A phenylalanine on the helical face of a Staphylococcus YozE SAM-like domain-containing protein sits where the first and third helices of an 84-residue minibinder come together against it. Around this ring runs a hydrophobic strip with charged edges.

The target sequence: MEKVNFRPAEFAAAYIQTLPHSRKPNEFGSKVAYESYMNERLELYFENFVDAAFYADNRSKENFDDEN

The starting binder: MSEEREALREDIRDGLVNSMGAFLIEMLRDIEEESKDEEIKKVAREAEEKLRRESKSLKGLSIEEIREAFKRIIKEIFELLSSL

Folding the sequences together gives this model.
């Protein structure tokens, strides 16, 4: 069976998909509250993507064991 | 400095735009689906189309500029929504 290796950015994109789903507009009492939430969520995506990409890059440079 | 480092940064920029863009599109579709106001639906649809058209140019920005661009895009969308 072939092993699948992700490039760092592909790993980060997949990692972002595991984060909790965004809340819906009707869960907020105002457009301002929803806008604030979306800005905080954007920052979360940015920071997590960059961290995950560098994490994956470091792991691949440490030469994963390829068992047989 | 190295080709490997530059390739990594390019992949990060592409992935950031794709991931943050997908997040914004999800938001815009949620707004459109919830609203019964045709003007709000129109703002959401037009914002999605504009974001899809601008995707390539956003990928040409630095990582920090991409962050700032998406913050501005959110602000502009909500300014339009608040004007309705």
């Amino acid at each position: 069976m072939e092993k699948v290796n992700f490039r760092p950015a592909e790993f980060a994109a997949a990692y972002i998909q595991t984060l909790p789903h965004s809340r819906k507009p009707n869960e907020f009492g105002s457009k301002v509250a929803y806008e604030s939430y979306m800005n905080e969520r954007l920052e979360l995506y940015f920071e997590n993507f960059v961290d995950a990409a560098f994490y994956a890059d470091n792991r691949s440079k440490e030469n994963f064991d390829d068992e047989n | 400095m190295s080709e490997e480092r530059e390739a990594l940064r390019e992949d990060i920029r592409d992935g950031l735009v794709n991931s943050m863009g997908a997040f914004l599109i999800e938001m815009l579709r949620d707004i459109e689906e919830e609203s019964k106001d045709e003007e709000i639906k129109k703002v959401a649809r037009e914002a999605e189309e504009k974001l899809r058209r601008e995707s390539k140019s956003l990928k040409g920005l630095s990582i920090e500029e991409i962050r700032e661009a998406f913050k501005r895009i959110i602000k502009e969308i909500f300014e339009l929504l608040s004007s309705l």

That phenylalanine is the target's F46, and the strip extends from Y34 through M38 and L42 to F49 and F54. All structures and binding changes here are computed rather than measured, reflecting how a structure prediction model rates each variant's interface. Each mutant is built on the baseline, the best design so far, and compared with it.

## L16T, F23M and L81M

The binder's L16 rests on target F46, F49 and V50, its F23 lies against M38, R41, L42 and Y45, and its L81 backbone hydrogen-bonds to K31. What happens with L16T, F23M and L81M together?

The mutant ranks about level, so the baseline stays. T16 keeps only F46, M23 lets go of M38, and M81 retains the hydrogen bond. Binder L24 now reaches M38, which may offset some of the loss.

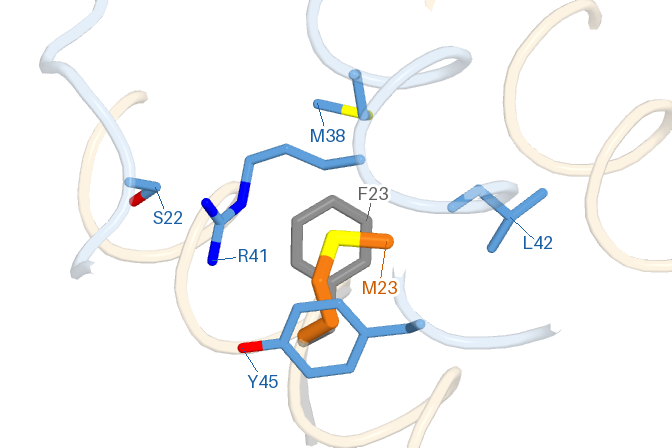
F23M, with the old side chain in gray, the new one in orange, and target S22, M38, R41, L42 and Y45 in blue. Dashes in these pictures mark polar contacts in a single prediction; only those that persist from model to model count as bonds in the text.

## G15L

Binder G15, in helix 1, just grazes target F49. What does a leucine side chain do here, in G15L?

The predicted effect is strongly negative. L15 meets target A9, E10 and F49, but binder I12 loses F49 and F54. The added bulk probably disturbs the seating of the helix.

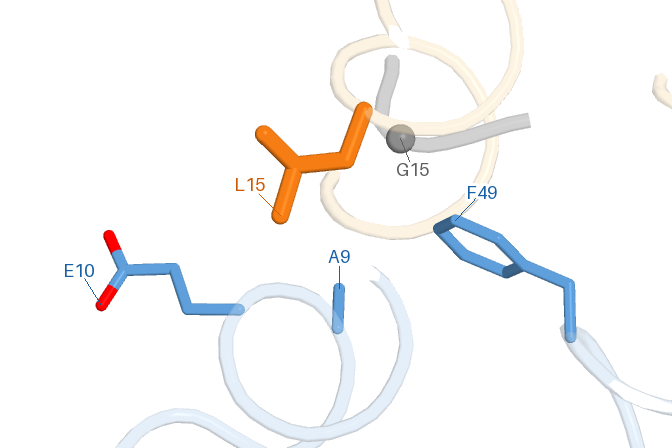
G15L beside target A9, E10 and F49.

## D11F

The binder's D11 lies at the fringe of target R7 and A9. How does D11F, trading an acid for an aromatic ring, fare?

It ranks far lower. F11 touches A9, while the distant salt bridge between binder D30 and target K24 disappears. A negative charge plausibly suits the neighborhood of R7 better than a large nonpolar ring.

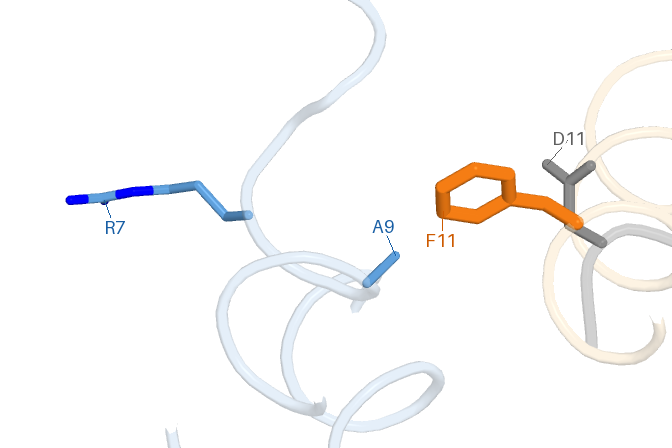
D11F with target R7 and A9.

## I31K

Binder I31 leans on the ring of target Y34. What follows when I31K puts a lysine there?

This mutant is expected to be a much weaker binder, and it cannot be placed reliably on the target. The likely cost is replacing a hydrophobic contact with a charge that prefers water.

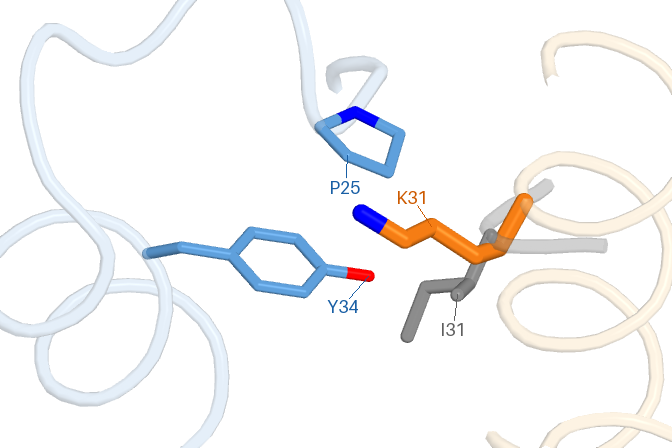
I31K near target P25 and Y34.

## M20G

The binder's M20 spans target L42 and F46, in the middle of the strip. What if M20G removes the side chain?

Predicted binding is essentially unchanged, and the baseline keeps its methionine. G20 has no lasting contact with the target. Other binder residues also cover L42 and F46, which may make M20 dispensable.

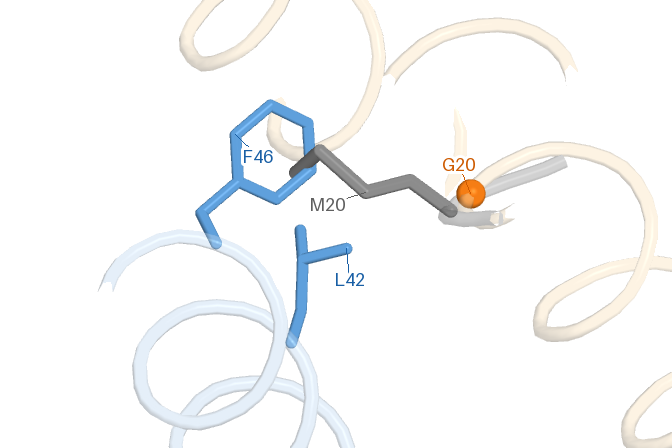
M20G opposite target L42 and F46.

## E34K, K75S and F78Y

Binder E34 touches target P25 and N26 and hydrogen-bonds to the N26 backbone. In helix 3, K75 brushes target E35, and F78 sits against Y34 and E35. Where do E34K, K75S and F78Y leave the design?

They are predicted to impair binding severely, and no dependable arrangement of the complex emerges. The charge reversal could break the link to N26, or the new hydroxyl could fit poorly by E35, but the mutations' effects cannot be separated.

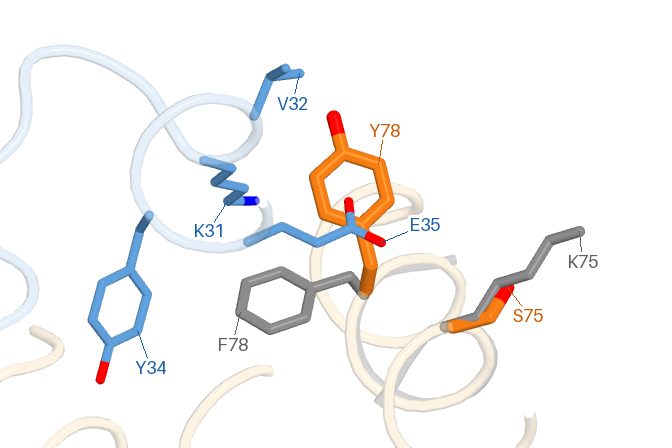
F78Y and K75S, laid onto the baseline's pose, with target K31, V32, Y34 and E35.

## L81E

Binder L81 reaches target K31 through a backbone hydrogen bond. What comes of L81E, which puts an acid near that lysine?

The mutant ranks lower. The hydrogen bond persists and no salt bridge appears, so the contacts do not explain the drop. Perhaps a nonpolar side chain helps hold the end of helix 3 against the rest of the binder.

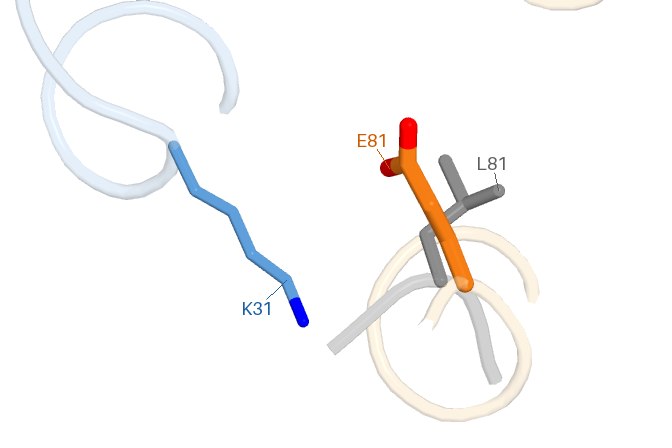
L81E and target K31.

## L16F, R67I and S82G

Binder L16 nestles among target F46, F49 and V50, while R67 pairs with target E43 and lies along F46. Binder S82 only skims K31. What is the combined effect of L16F, R67I and S82G?

A much weaker binder is expected, with no trustworthy placement on the target. Crowding at position 16, a lost salt bridge and a helix end loosened by glycine are all possible causes.

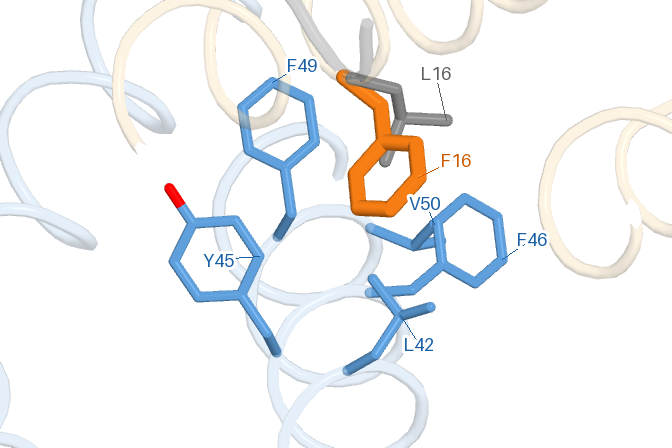
L16F among target L42, Y45, F46, F49 and V50.

## M27Y

The binder's M27 lies across target Y34 and M38. How does this patch receive the ring of M27Y?

The predicted effect is negative. Y27 keeps both partners, adds target Y37 and hydrogen-bonds to S22, but binder F23 loses M38. A rigid ring may fit less comfortably than flexible methionine, even though it touches more of the target.

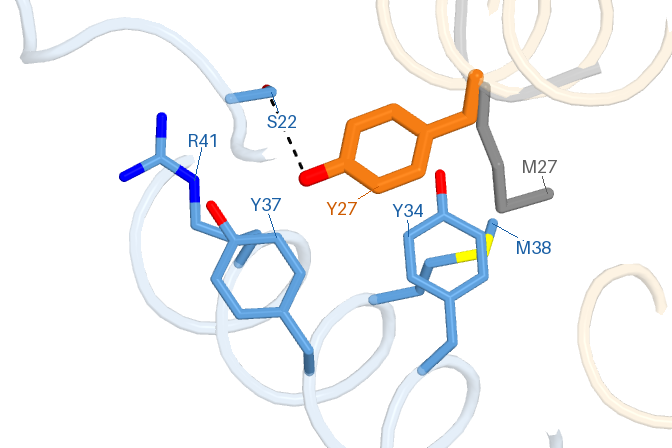
M27Y with target S22, Y34, Y37, M38 and R41.

## I74L

Binder I74, in helix 3, contacts target L42. Does it matter when I74L moves the branch in the side chain?

The mutation is predicted to improve binding, and this mutant becomes the baseline. L74 holds L42 and also reaches target M38 and N39. Branching farther from the backbone probably lets leucine fill the space between the helices more fully.

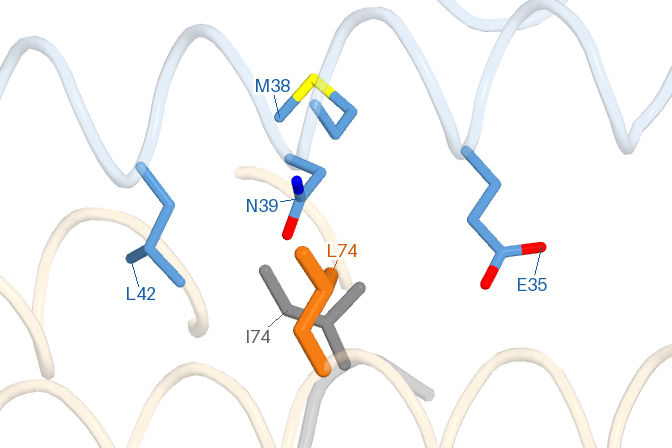
I74L facing target E35, M38, N39 and L42.

## L16Q, M27L and I40G

Binder L16 contacts target F46, F49 and V50, M27 contacts Y34 and M38, and I40 in helix 2 scarcely reaches K31. What do L16Q, M27L and I40G do together?

The mutant falls far below the new baseline in rank. Q16 loses V50 and L27 keeps its partners, while binder I31 slips off Y34. An amide among aromatic rings could be costly, as could a glycine within helix 2, but neither is tested alone.

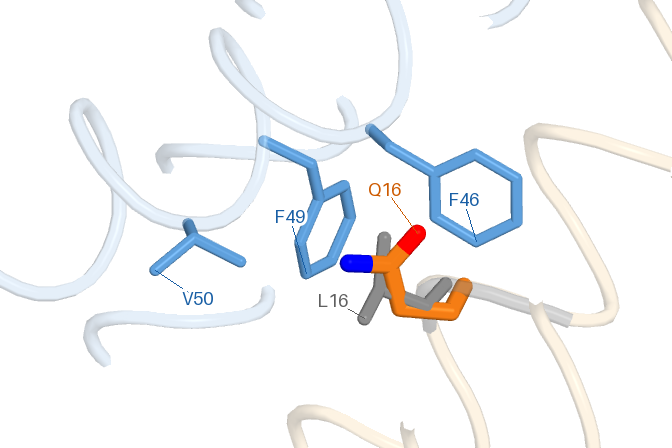
L16Q against target F46, F49 and V50.

## L81A

If binder L81 bonds to target K31 through its backbone, what should we expect from shortening the side chain with L81A?

The change is predicted to impair binding. A81 hardly meets K31, and binder L74 loses target M38. Since glutamate also ranks lower and methionine is tolerated in a combined mutant, a sizable nonpolar side chain may help position helix 3.

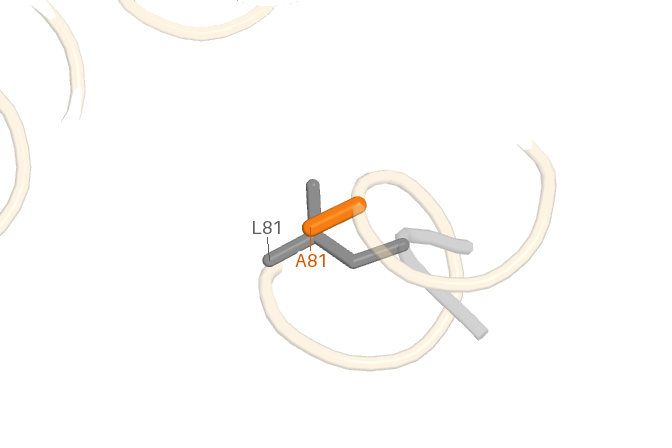
L81A, with no target residue near enough to be drawn.

## R5F

The binder's R5 sits close to another positive charge, target K61. What happens when R5F removes the binder's charge?

The ranking hardly moves, and R5 stays. F5 finds no stable partner, and binder L16 loses target V50. Any repulsion at this edge may be too mild for its removal to matter.

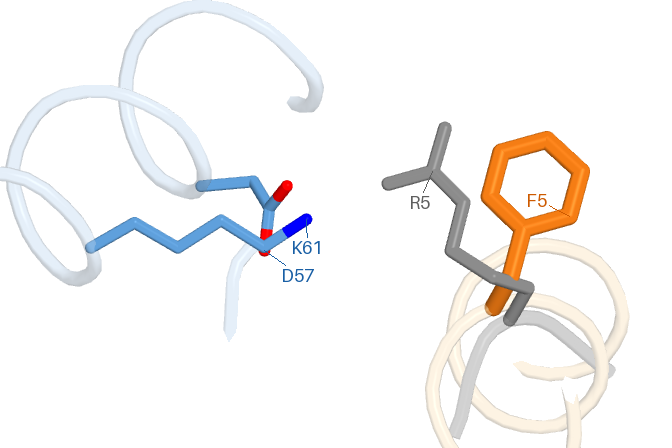
R5F near target D57 and K61.

## D30N

Binder D30 lies against K24 and P25 of the target. How does the neutral amide of D30N compare?

No clear change in binding is predicted, so the baseline stands. N30 keeps P25 and loses K24, while binder E26 gains a hydrogen bond to target H21. The charge at position 30 seems to contribute little in this baseline, or the new bond makes up for it.

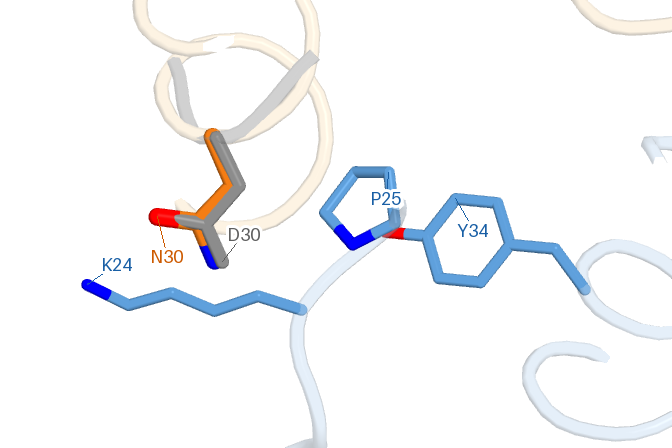
D30N with target K24, P25 and Y34.

## D11Q, F23Y and I63W

In the current baseline, binder D11 forms a salt bridge with target R7 and touches A9. Binder F23 fits among M38, R41, L42 and Y45, and I63 meets F46. What results from D11Q, F23Y and I63W?

This mutant is expected to be a weaker binder. Q11 hydrogen-bonds to the target backbone at A9, Y23 does so at M38 and L42, and W63 extends to F54. However, the R7 salt bridge is gone and binder F70 leaves L42. The lost charge would fit the D11F result, though either larger ring could also be responsible.

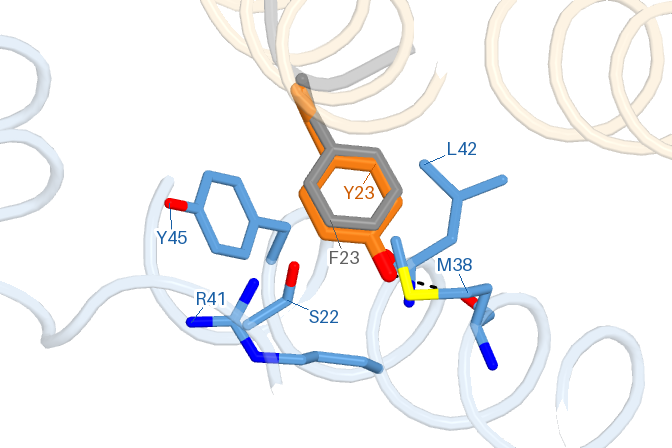
F23Y amid target S22, M38, R41, L42 and Y45.

## L74F

Binder L74 touches target M38, N39 and L42. What happens when L74F brings a ring into that space?

The mutant ranks higher and takes over as the baseline. F74 keeps those partners and adds target E35, although binder F70 loses L42. The progression from isoleucine through leucine to phenylalanine suggests room here for a hydrophobic side chain with a longer reach.

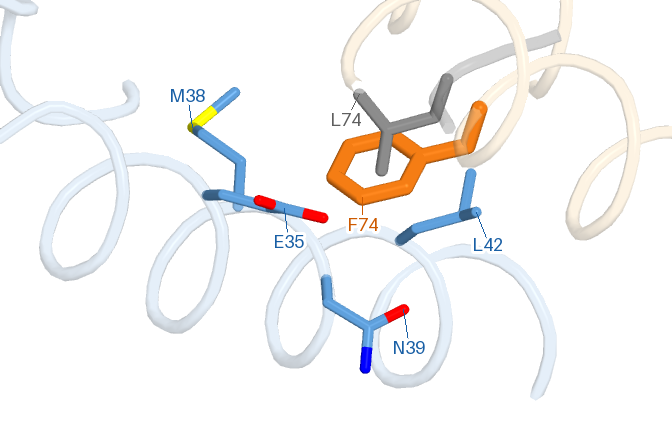
L74F alongside target E35, M38, N39 and L42.

## R9Y, S19V and S55A

Binder S19 touches target F49, while R9 in helix 1 and S55 in helix 2 have no consistent target partners. How do R9Y, S19V and S55A fare?

Their predicted effect is positive, and all are carried forward. Y9 settles on target F54, V19 contacts A13 and I16 as well as F49, and A55 stays out of the interface. Wider hydrophobic coverage by helix 1 is a plausible reason, and alanine may steady helix 2, but no single mutation can take the credit.

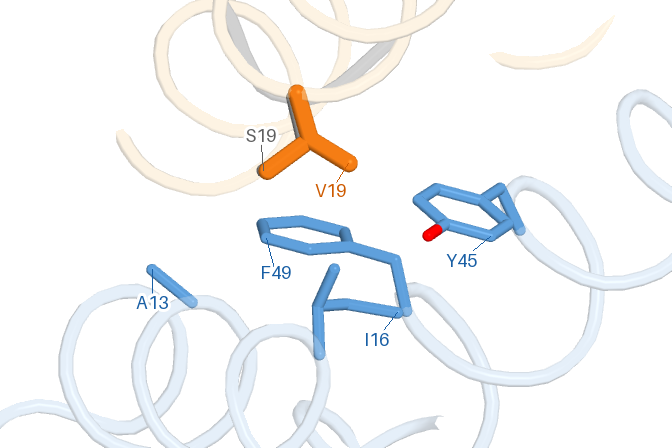
S19V with target A13, I16, Y45 and F49.

## What does this target want from a binder?

The best design carries R9Y, S19V, S55A and I74F, the last reached by way of leucine, and it ranks far higher than the start.

Its sequence: MSEEREALYEDIRDGLVNVMGAFLIEMLRDIEEESKDEEIKKVAREAEEKLRREAKSLKGLSIEEIREAFKRIFKEIFELLSSL

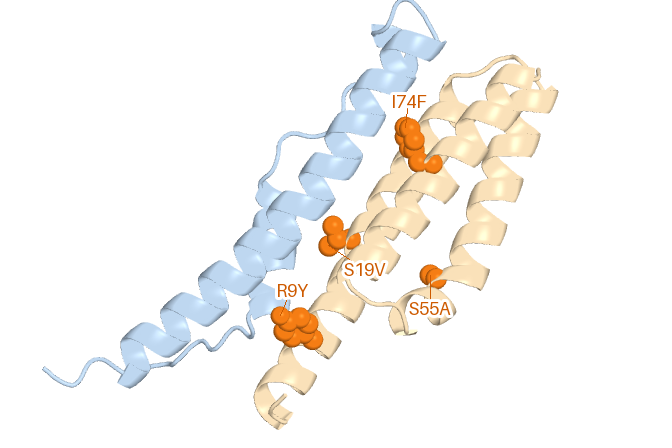
The whole final complex, with the target in pale blue, the binder in pale orange and side chains that differ from the start as orange spheres.

The predictions favor a broad hydrophobic face built from binder helices 1 and 3. The clearest single-mutation evidence supports phenylalanine at 74, reaching target E35, M38, N39 and L42, and a nonpolar residue at 31, against Y34. Methionine is preferred to tyrosine at 27, and a sizable nonpolar residue suits 81. Binder L16, F23 and F78 also cover the strip, and Y9 and V19 extend that coverage, though these positions are tested only in combinations.

At the edges, the predictions favor keeping the acid at binder position 11, near target R7. The best design also retains salt bridges from R67 and K71 to target E43, and the hydrogen bond from E34 to target N26, whose separate contributions are unknown. Binder positions 5, 20 and 30 tolerate the replacements tried.

The predictions disfavor bulk at 15, a lysine at 31, and a small or acidic residue at 81. Extra contacts alone are a poor guide on this target: larger side chains are favored where there appears to be space to fill, as at 74, and rank lower where they seem to unsettle their neighbors, as at 15 and 27.